The binder covered a mostly helical surface of a GatB/YqeY domain-containing protein, where methionine, leucine and tyrosine side chains lay among arginines, lysines and glutamates. The starting design, a 68-residue minibinder, met this surface with two helices.

Target sequence: MTLRERLQDAMKEAMRAKQPDRLSTLRLINAAIKDRDIAARVDGADGMVSDEEITAILGRMVRQRIESARAYEEGGRLELAEKERAEIGVIEDFLPRQLDPEEVEAAISAAIAEVEATTIRDMGKVMAELKTRYTGQMDFSAVGPMVKDRLG

Starting binder sequence: SAQGREDIRPKAWLFREDFANVRRSGREARRAIRSGRDARADLRIYRDAITQVRESALFAAEWLRENP

A model of the two together, with the target as the first chain:
């Protein structure tokens, strides 16, 4: 069963169970996937993004909400921070475990060793290795500069 | 079956919650802007609430087309 199918089933179940907060989050995920499907047609694809790309979308949504929850908490808006964290819980039902900063550093070192990278010209190989293994578990836009620093 | 369709058909409570959320998040975003606080999170939540209304409407239209 694809992630897209799992999300559709979960939306139907949330409606049956009368869980409006859960349904709201699931619909935001669905909208983000549809936006990506439209963008994919520009590349000549059939307009249906893969489970790997859906996982990347979910990862970005979680990171946005972590940042917002921290900001709300620091501003004394604890109810809003709690709501952000509840949405994270819903999204994480569809994600593998996230790597912490130390695990990301170790993964970068292992990927550099695996592809035998020595210069910045090898950055593409390193990023491809990381994406193959860790899509949905790390933020590749944040990781790119880290890899560049290692190879620089 | 009719019972299965009734269990997943769009319900008025869904739209009521969606519209309440738009009003609430809109108020919070305006309050943040007026107070000079960083409103980026509040504006995202407001945009998401608007997206919810659109998605609820699209779901209801599709359901009605398939269950005349």
């Amino acid at each position: 069963m694809t992630l897209r199918e799992r999300l559709q089933d979960a939306m139907k179940e949330a409606m049956r169970a009368k869980q409006p907060d859960r349904l709201s989050t699931l619909r935001l995920i669905n909208a983000a996937i549809k936006d990506r499907d439209i963008a994919a047609r520009v590349d000549g694809a059939d307009g249906m993004v893969s489970d790997e790309e859906i996982t990347a979308i979910l990862g970005r949504m979680v990171r946005q909400r972590i940042e917002s929850a921290r900001a709300y908490e620091e501003g004394g808006r604890l109810e809003l921070a709690e709501k952000e964290r509840a949405e994270i819980g819903v999204i994480e039902d569809f994600l593998p475990r996230q790597l912490d900063p130390e695990e990301v550093e170790a993964a970068i070192s292992a990927a550099i060793a695996e592809v035998e990278a020595t210069t910045i010209r090898d950055m593409g190989k390193v990023m491809a290795e990381l994406k193959t293994r860790y899509t949905g578990q790390m933020d590749f836009s944040a990781v790119g500069p880290m890899v560049k620093d290692r190879l620089g | 079956s009719a019972q299965g369709r009734e269990d997943i058909r769009p319900k008025a409570w869904l739209f009521r919650e969606d519209f309440a959320n738009v009003r609430r998040s809109g108020r919070e975003a305006r309050r943040a802007i007026r107070s000079g606080r960083d409103a980026r999170a509040d504006l995202r939540i407001y945009r998401d609430a608007i997206t919810q209304v659109r998605e609820s409407a699209l779901f209801a239209a599709e359901w009605l087309r398939e269950n005349p």

All structures and binding effects described here were computed, and none was measured. Each variant was made from, and compared with, the best design up to that point, called the parent sequence.

## Variant 1: D48E

The D48E mutation in helix 2 left predicted affinity about the same. Like the aspartate, binder Glu48 rested against target Leu28 and formed a salt bridge with target Arg65. The longer side chain also came near the like charge of target Glu87, with no evident net cost. Asp48 was retained.

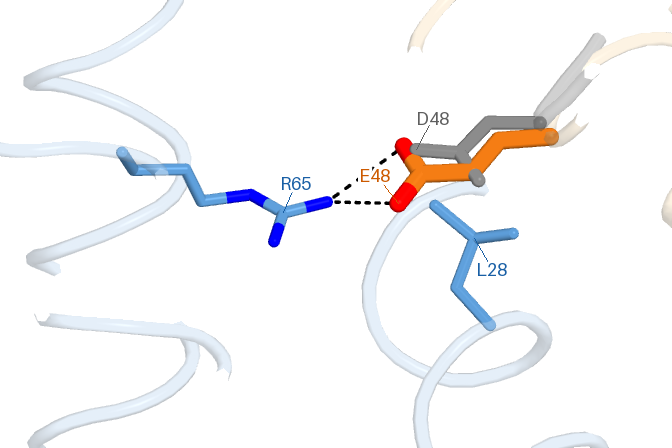
D48E beside target Leu28 and Arg65, with the old side chain in gray, the new one in orange and target residues in blue. Each close-up shows one of several predicted models, with close polar atoms joined by dashes; some don't hold up in repeat predictions, and the text doesn't count them.

## Variant 2: I45R

With I45R in helix 2, predicted affinity rose sharply. Binder Ile45 had packed against target Tyr72, and arginine kept that contact while adding salt bridges to target Glu84 and Glu87. Its long aliphatic stem and positive tip probably suited a site where an aromatic ring adjoins acidic groups. This variant became the parent sequence.

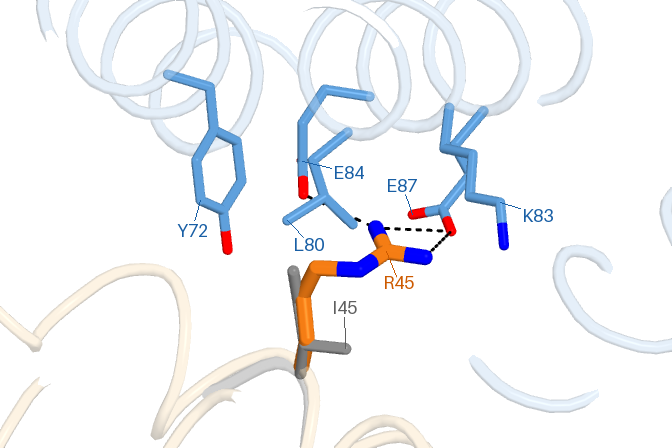
I45R among target Tyr72, Leu80, Lys83, Glu84 and Glu87.

## Variant 3: E55P

The E55P variant ranked worse and was set aside. Binder Glu55 had lain against target Arg27 and Ala31 and paired with target Lys34, whereas proline only grazed Arg27. The lost salt bridge may explain the decline, although proline, which lacks a backbone amide hydrogen, could also have strained helix 2.

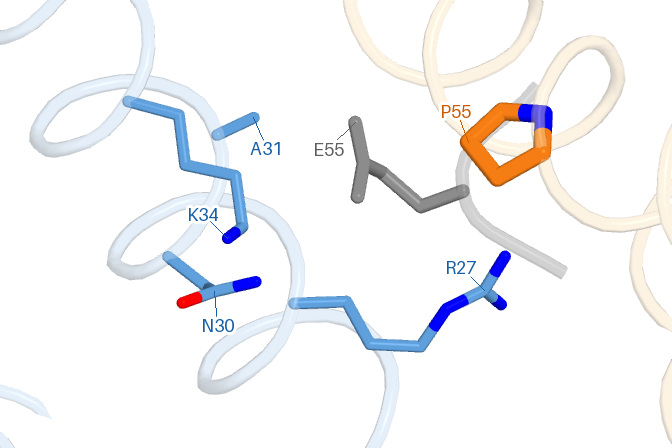
E55P near target Arg27, Asn30, Ala31 and Lys34.

## Variant 4: Q52R and S56L

Together, Q52R and S56L in helix 2 came out far behind in the prediction. In the parent sequence, Gln52 sat against target Ser24 and Leu28, and Ser56 hydrogen-bonded to target Arg27. The variant could not be placed reliably on the target, so its contacts were unknown, and this result alone could not separate the mutations.

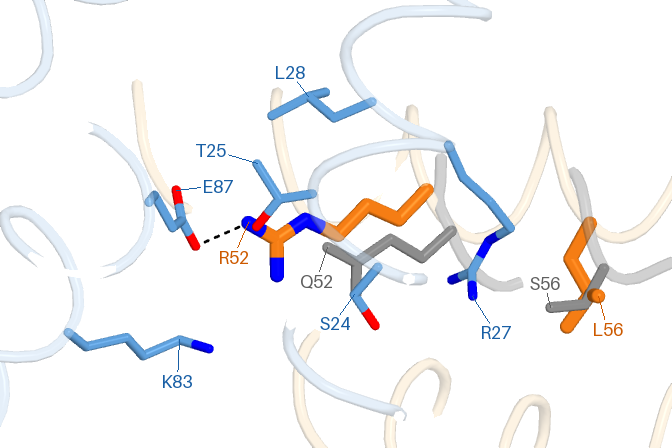
Q52R and S56L with target Ser24, Thr25, Arg27, Leu28, Lys83 and Glu87.

## Variant 5: K11F and E28R

Combining K11F and E28R in helix 1 made little difference to the ranking. Binder Lys11 had no consistent partner, while phenylalanine reached target Met15. Binder Arg28 gave up the glutamate's salt bridge to target Arg77 and lay against target Leu80, near the positive charge of target Lys83. The effects may have cancelled or may each have been small, and neither mutation was kept.

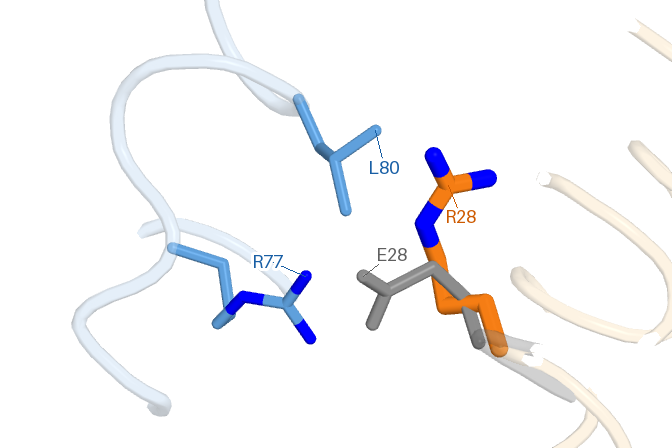
E28R beside target Arg77 and Leu80.

## Variant 6: T51H

T51H came out about level with the parent sequence and was not adopted. Binder Thr51, in helix 2, had touched target Leu28, but histidine found no lasting contact. The threonine contact therefore seemed dispensable, perhaps because binder Asp48 and Gln52 also covered that leucine.

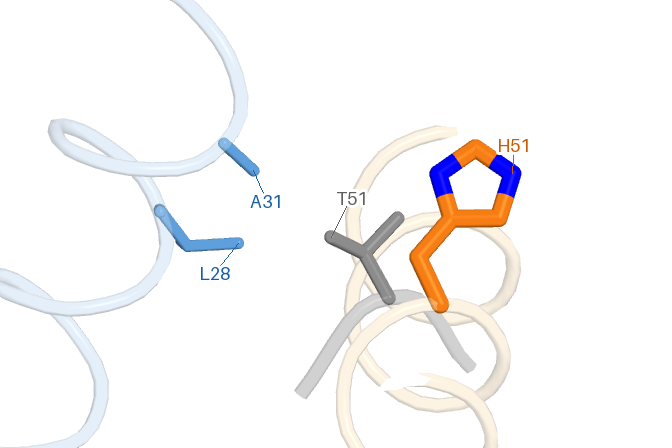
T51H with target Leu28 and Ala31.

## Variant 7: R45Y and E55F

Predicted affinity fell when R45Y and E55F were introduced together. Binder Tyr45 leaned on target Lys83, losing the arginine's contact with target Tyr72 and its salt bridges to Glu84 and Glu87. Binder Phe55 lay across target Ala31, Lys34 and Asp35 but could form no salt bridge. Aromatic packing apparently did not replace charge pairing along helix 2, although the share of each mutation was unresolved.

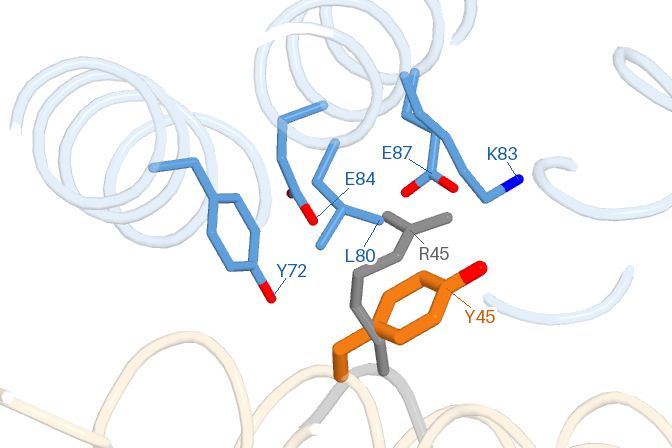
R45Y among target Tyr72, Leu80, Lys83, Glu84 and Glu87.

## Variant 8: R44Q

R44Q, also in helix 2, ranked worse. Binder Arg44 had run alongside target Gln64 and Arg65 and formed a salt bridge with target Glu84. Glutamine engaged only Gln64, through packing and a hydrogen bond. The attraction to Glu84, together with the broader packing, probably outweighed the cost of placing two arginines close together.

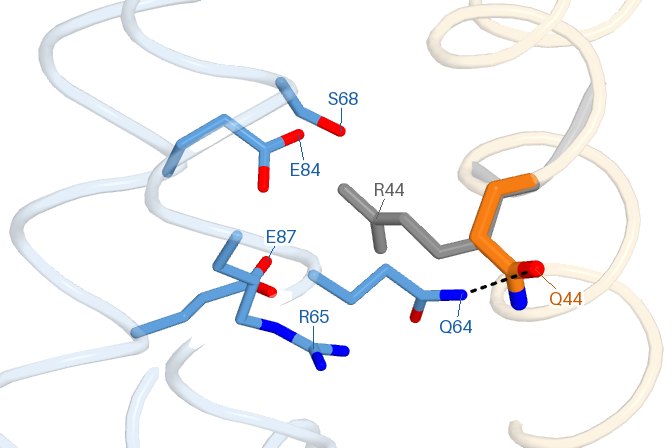
R44Q near target Gln64, Arg65, Ser68, Glu84 and Glu87.

## Variant 9: I8E and E28D

The helix 1 mutations I8E and E28D left predicted affinity essentially unchanged. Binder Ile8 had contacted target Lys12, Met15 and Arg16, of which glutamate retained only Lys12. The shorter binder Asp28 lost the salt bridge to target Arg77 and scarcely reached it or Leu80. Neither original side chain appeared essential, and the parent sequence stood.

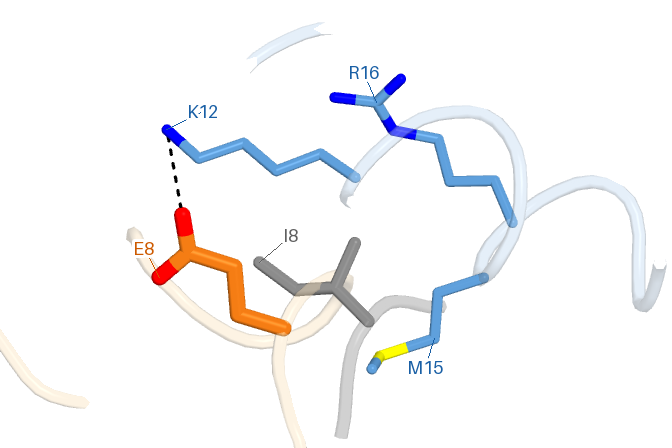
I8E beside target Lys12, Met15 and Arg16.

## Variant 10: F15R and R45Q

The variant carrying F15R and R45Q ranked far worse, and the binder sat differently on the target. Binder Phe15, in helix 1, had made no regular contact. Arg15 lay against target Gln64 and the like-charged Arg65 and paired with target Glu84, while binder Gln45 left the acidic patch and merely brushed target Arg27. Removing Arg45 may have loosened the original arrangement, or Arg15 may have favored another.

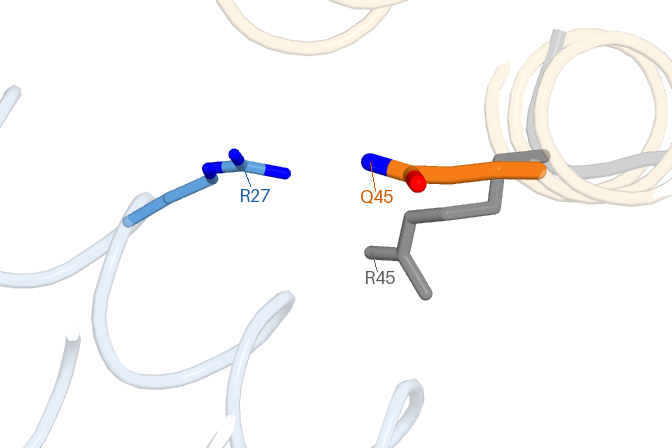
R45Q and target Arg27, with the old binder superimposed on the new pose.

## Variant 11: R45E and Q52R

Predicted affinity fell steeply with R45E and Q52R. No dependable model of the complex emerged, so only the old contacts offered clues. Binder Glu45 would have faced the negative charges of target Glu84 and Glu87, and binder Arg52 might have been too bulky beside target Ser24 and Leu28. Either could have contributed.

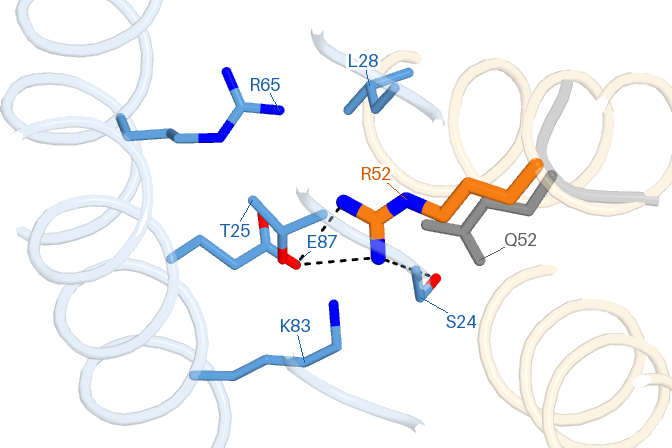
Q52R with target Ser24, Thr25, Leu28, Arg65, Lys83 and Glu87.

## Variant 12: E28R

On its own, E28R ranked about the same as the parent sequence and was not kept. Binder Arg28 touched target Leu80 and put a like charge beside target Arg77, where glutamate had formed a salt bridge. Tolerance of a full charge reversal suggested that this pairing added little.

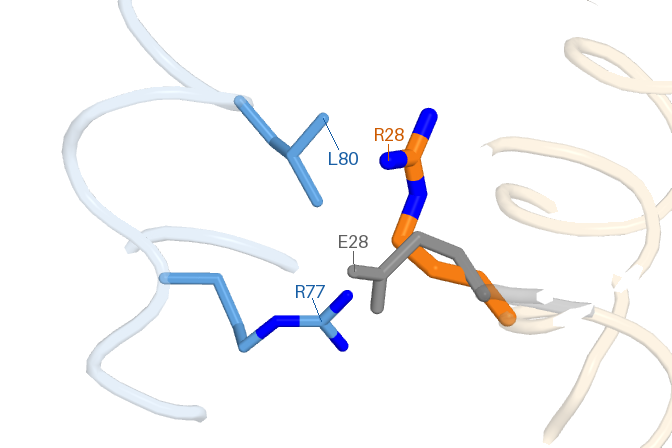
E28R next to target Arg77 and Leu80.

## Variant 13: K11E and S56L

K11E in helix 1 and S56L in helix 2 together came out ahead in the prediction, and both entered the parent sequence. Binder Glu11 lightly touched target Met15, where lysine had made no stable contact, and binder Leu56 traded the serine's hydrogen bond to target Arg27 for a glancing contact. These local changes did not explain the gain. Elsewhere, binder Asp42 and Arg54 gained salt bridges to target Arg77 and Asp35, respectively. Neither mutation could be credited alone, but the tolerance of Leu56 here pointed to Q52R as the likelier liability in variant 4.

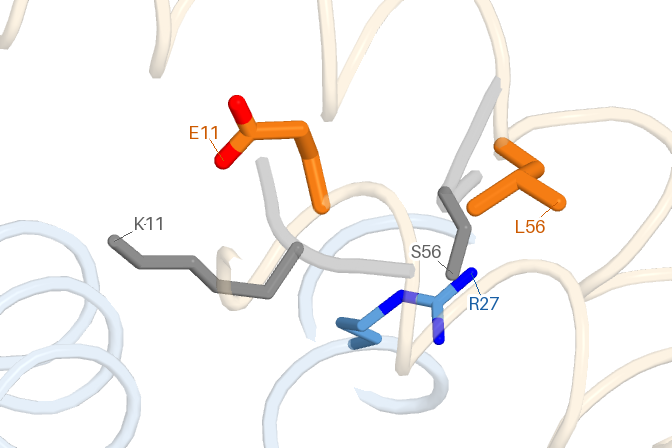
S56L and K11E, shown with target Arg27.

## Variant 14: E66F

E66F, near the end of helix 2, ranked worse than the new parent sequence. Binder Glu66 had formed a salt bridge with target Lys12, whereas phenylalanine rested against target Lys12 and Arg16. An acid probably suited this basic edge better than an uncharged ring did.

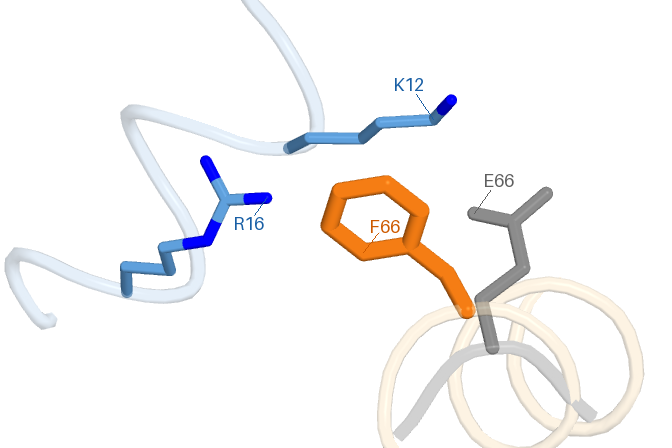
E66F beside target Lys12 and Arg16.

## Variant 15: R45E

Predicted affinity fell with R45E alone. Binder Glu45 found a salt bridge to target Lys83, but it lost the packing against target Tyr72 and brought a negative charge close to the arginine's former partners, Glu84 and Glu87. This supported a preference for positive charge here. The fall was smaller than in variant 11, again implicating Q52R, although the parent sequences differed.

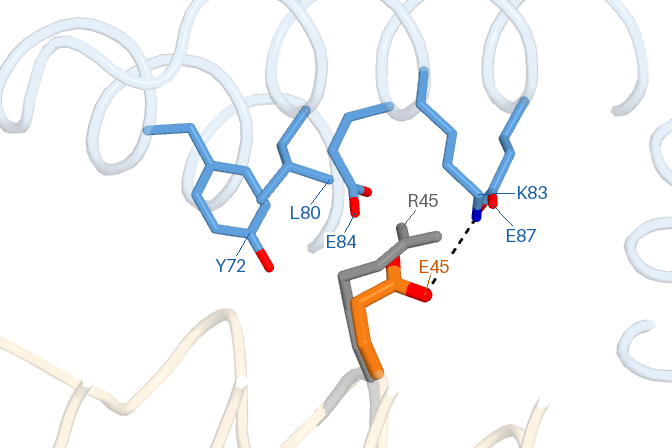
R45E among target Tyr72, Leu80, Lys83, Glu84 and Glu87.

## Variant 16: L14E

The L14E variant came out behind in the prediction. Binder Leu14, in helix 1, had nestled against target Met15 and Leu23, while glutamate held no persistent contact. Nearby, binder Trp13 lost its contact with target Pro20, and binder Asp18 its salt bridge to target Arg27. A carboxylate was probably a poor match for this nonpolar patch.

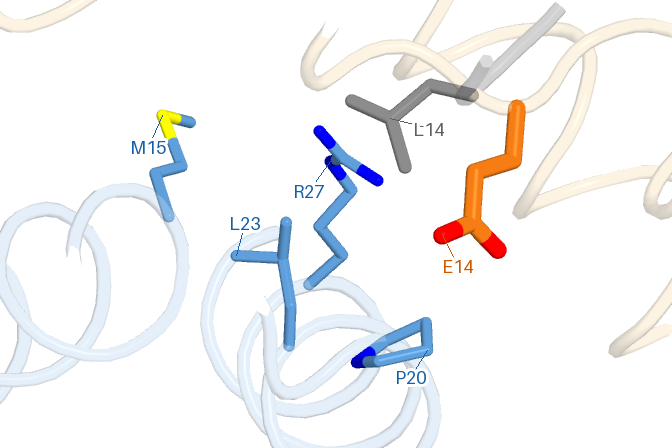
L14E near target Met15, Pro20, Leu23 and Arg27.

## Variant 17: P10Y

Predicted affinity rose with P10Y in helix 1, and the mutation was carried forward. Binder Pro10 had contacted target Met15, and tyrosine extended that packing to target Lys18, which also gained a salt bridge from binder Glu6. Binder Leu14 shifted from target Leu23 to Pro20. The larger ring plausibly covered more surface, and replacing proline may also have steadied the helix.

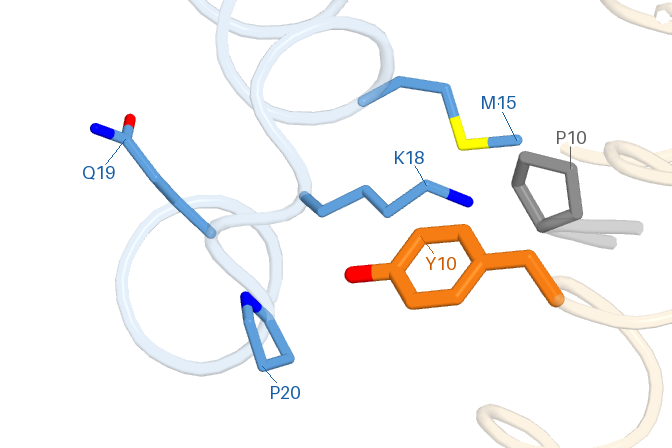
P10Y beside target Met15, Lys18, Gln19 and Pro20.

## Variant 18: E28I

E28I produced no appreciable change in rank and was not adopted. Binder Ile28 made only marginal contact with target Arg77, the glutamate's salt-bridge partner. As with arginine and aspartate at this position, losing that pairing appeared to cost little.

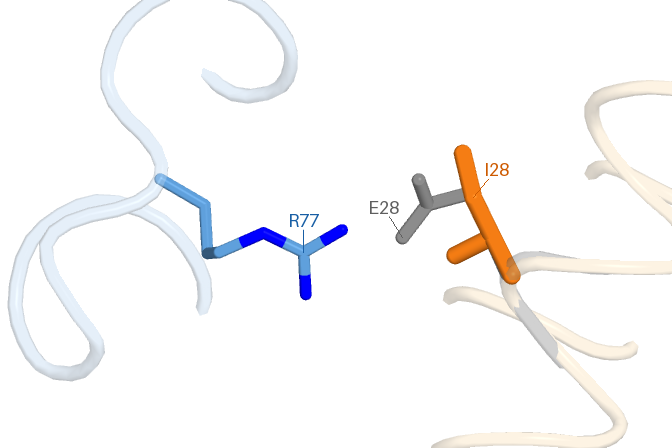
E28I with target Arg77.

## What the predictions favor at this surface

The best design overall was variant 17, which carried P10Y, K11E, I45R and S56L. It ranked far better than the starting design, and its interface was predicted with confidence.

Final binder sequence: SAQGREDIRYEAWLFREDFANVRRSGREARRAIRSGRDARADLRRYRDAITQVRELALFAAEWLRENP

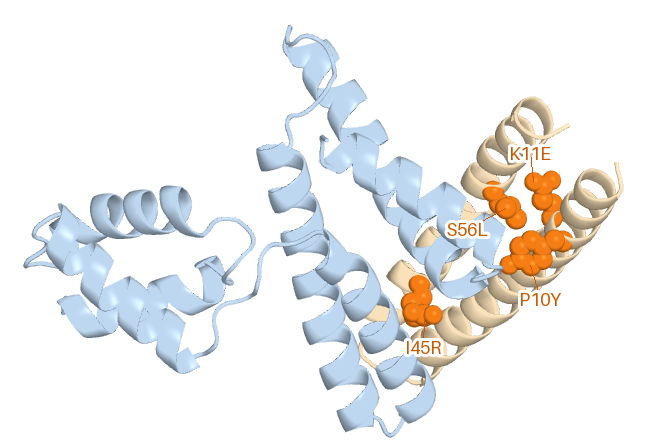
The final complex, with the target in pale blue, the binder in pale orange and side chains that differ from the start as orange spheres.

The predictions most clearly favored arginine at binder position 45, where it packed against target Tyr72 and Leu80 and paired with Glu84 and Glu87. Binder Arg44 supported the same acidic patch. Farther along helix 2, glutamates were preferred at positions 55 and 66, which had faced target Lys34 and Lys12, although the latter pairing was absent from the final model. Binder Gln52 fitted against target Ser24, Arg27 and Leu28, and either acid served at position 48 opposite target Arg65.

On helix 1, the predictions favored tyrosine at position 10 and leucine at position 14, over the target patch around Met15, Lys18 and Pro20. Binder Phe59 and Trp63 also covered target Met15 but were never varied. Binder Glu11 and Leu56 were supported only as a pair, while positions 8, 28 and 51 tolerated the changes tried.

The predictions argued against replacing the binder's arginines at 44 and 45, and against glutamate at 14, proline at 55 and phenylalanine at 66. Arginine at 52 was probably unfavorable as well, although it was never tested alone.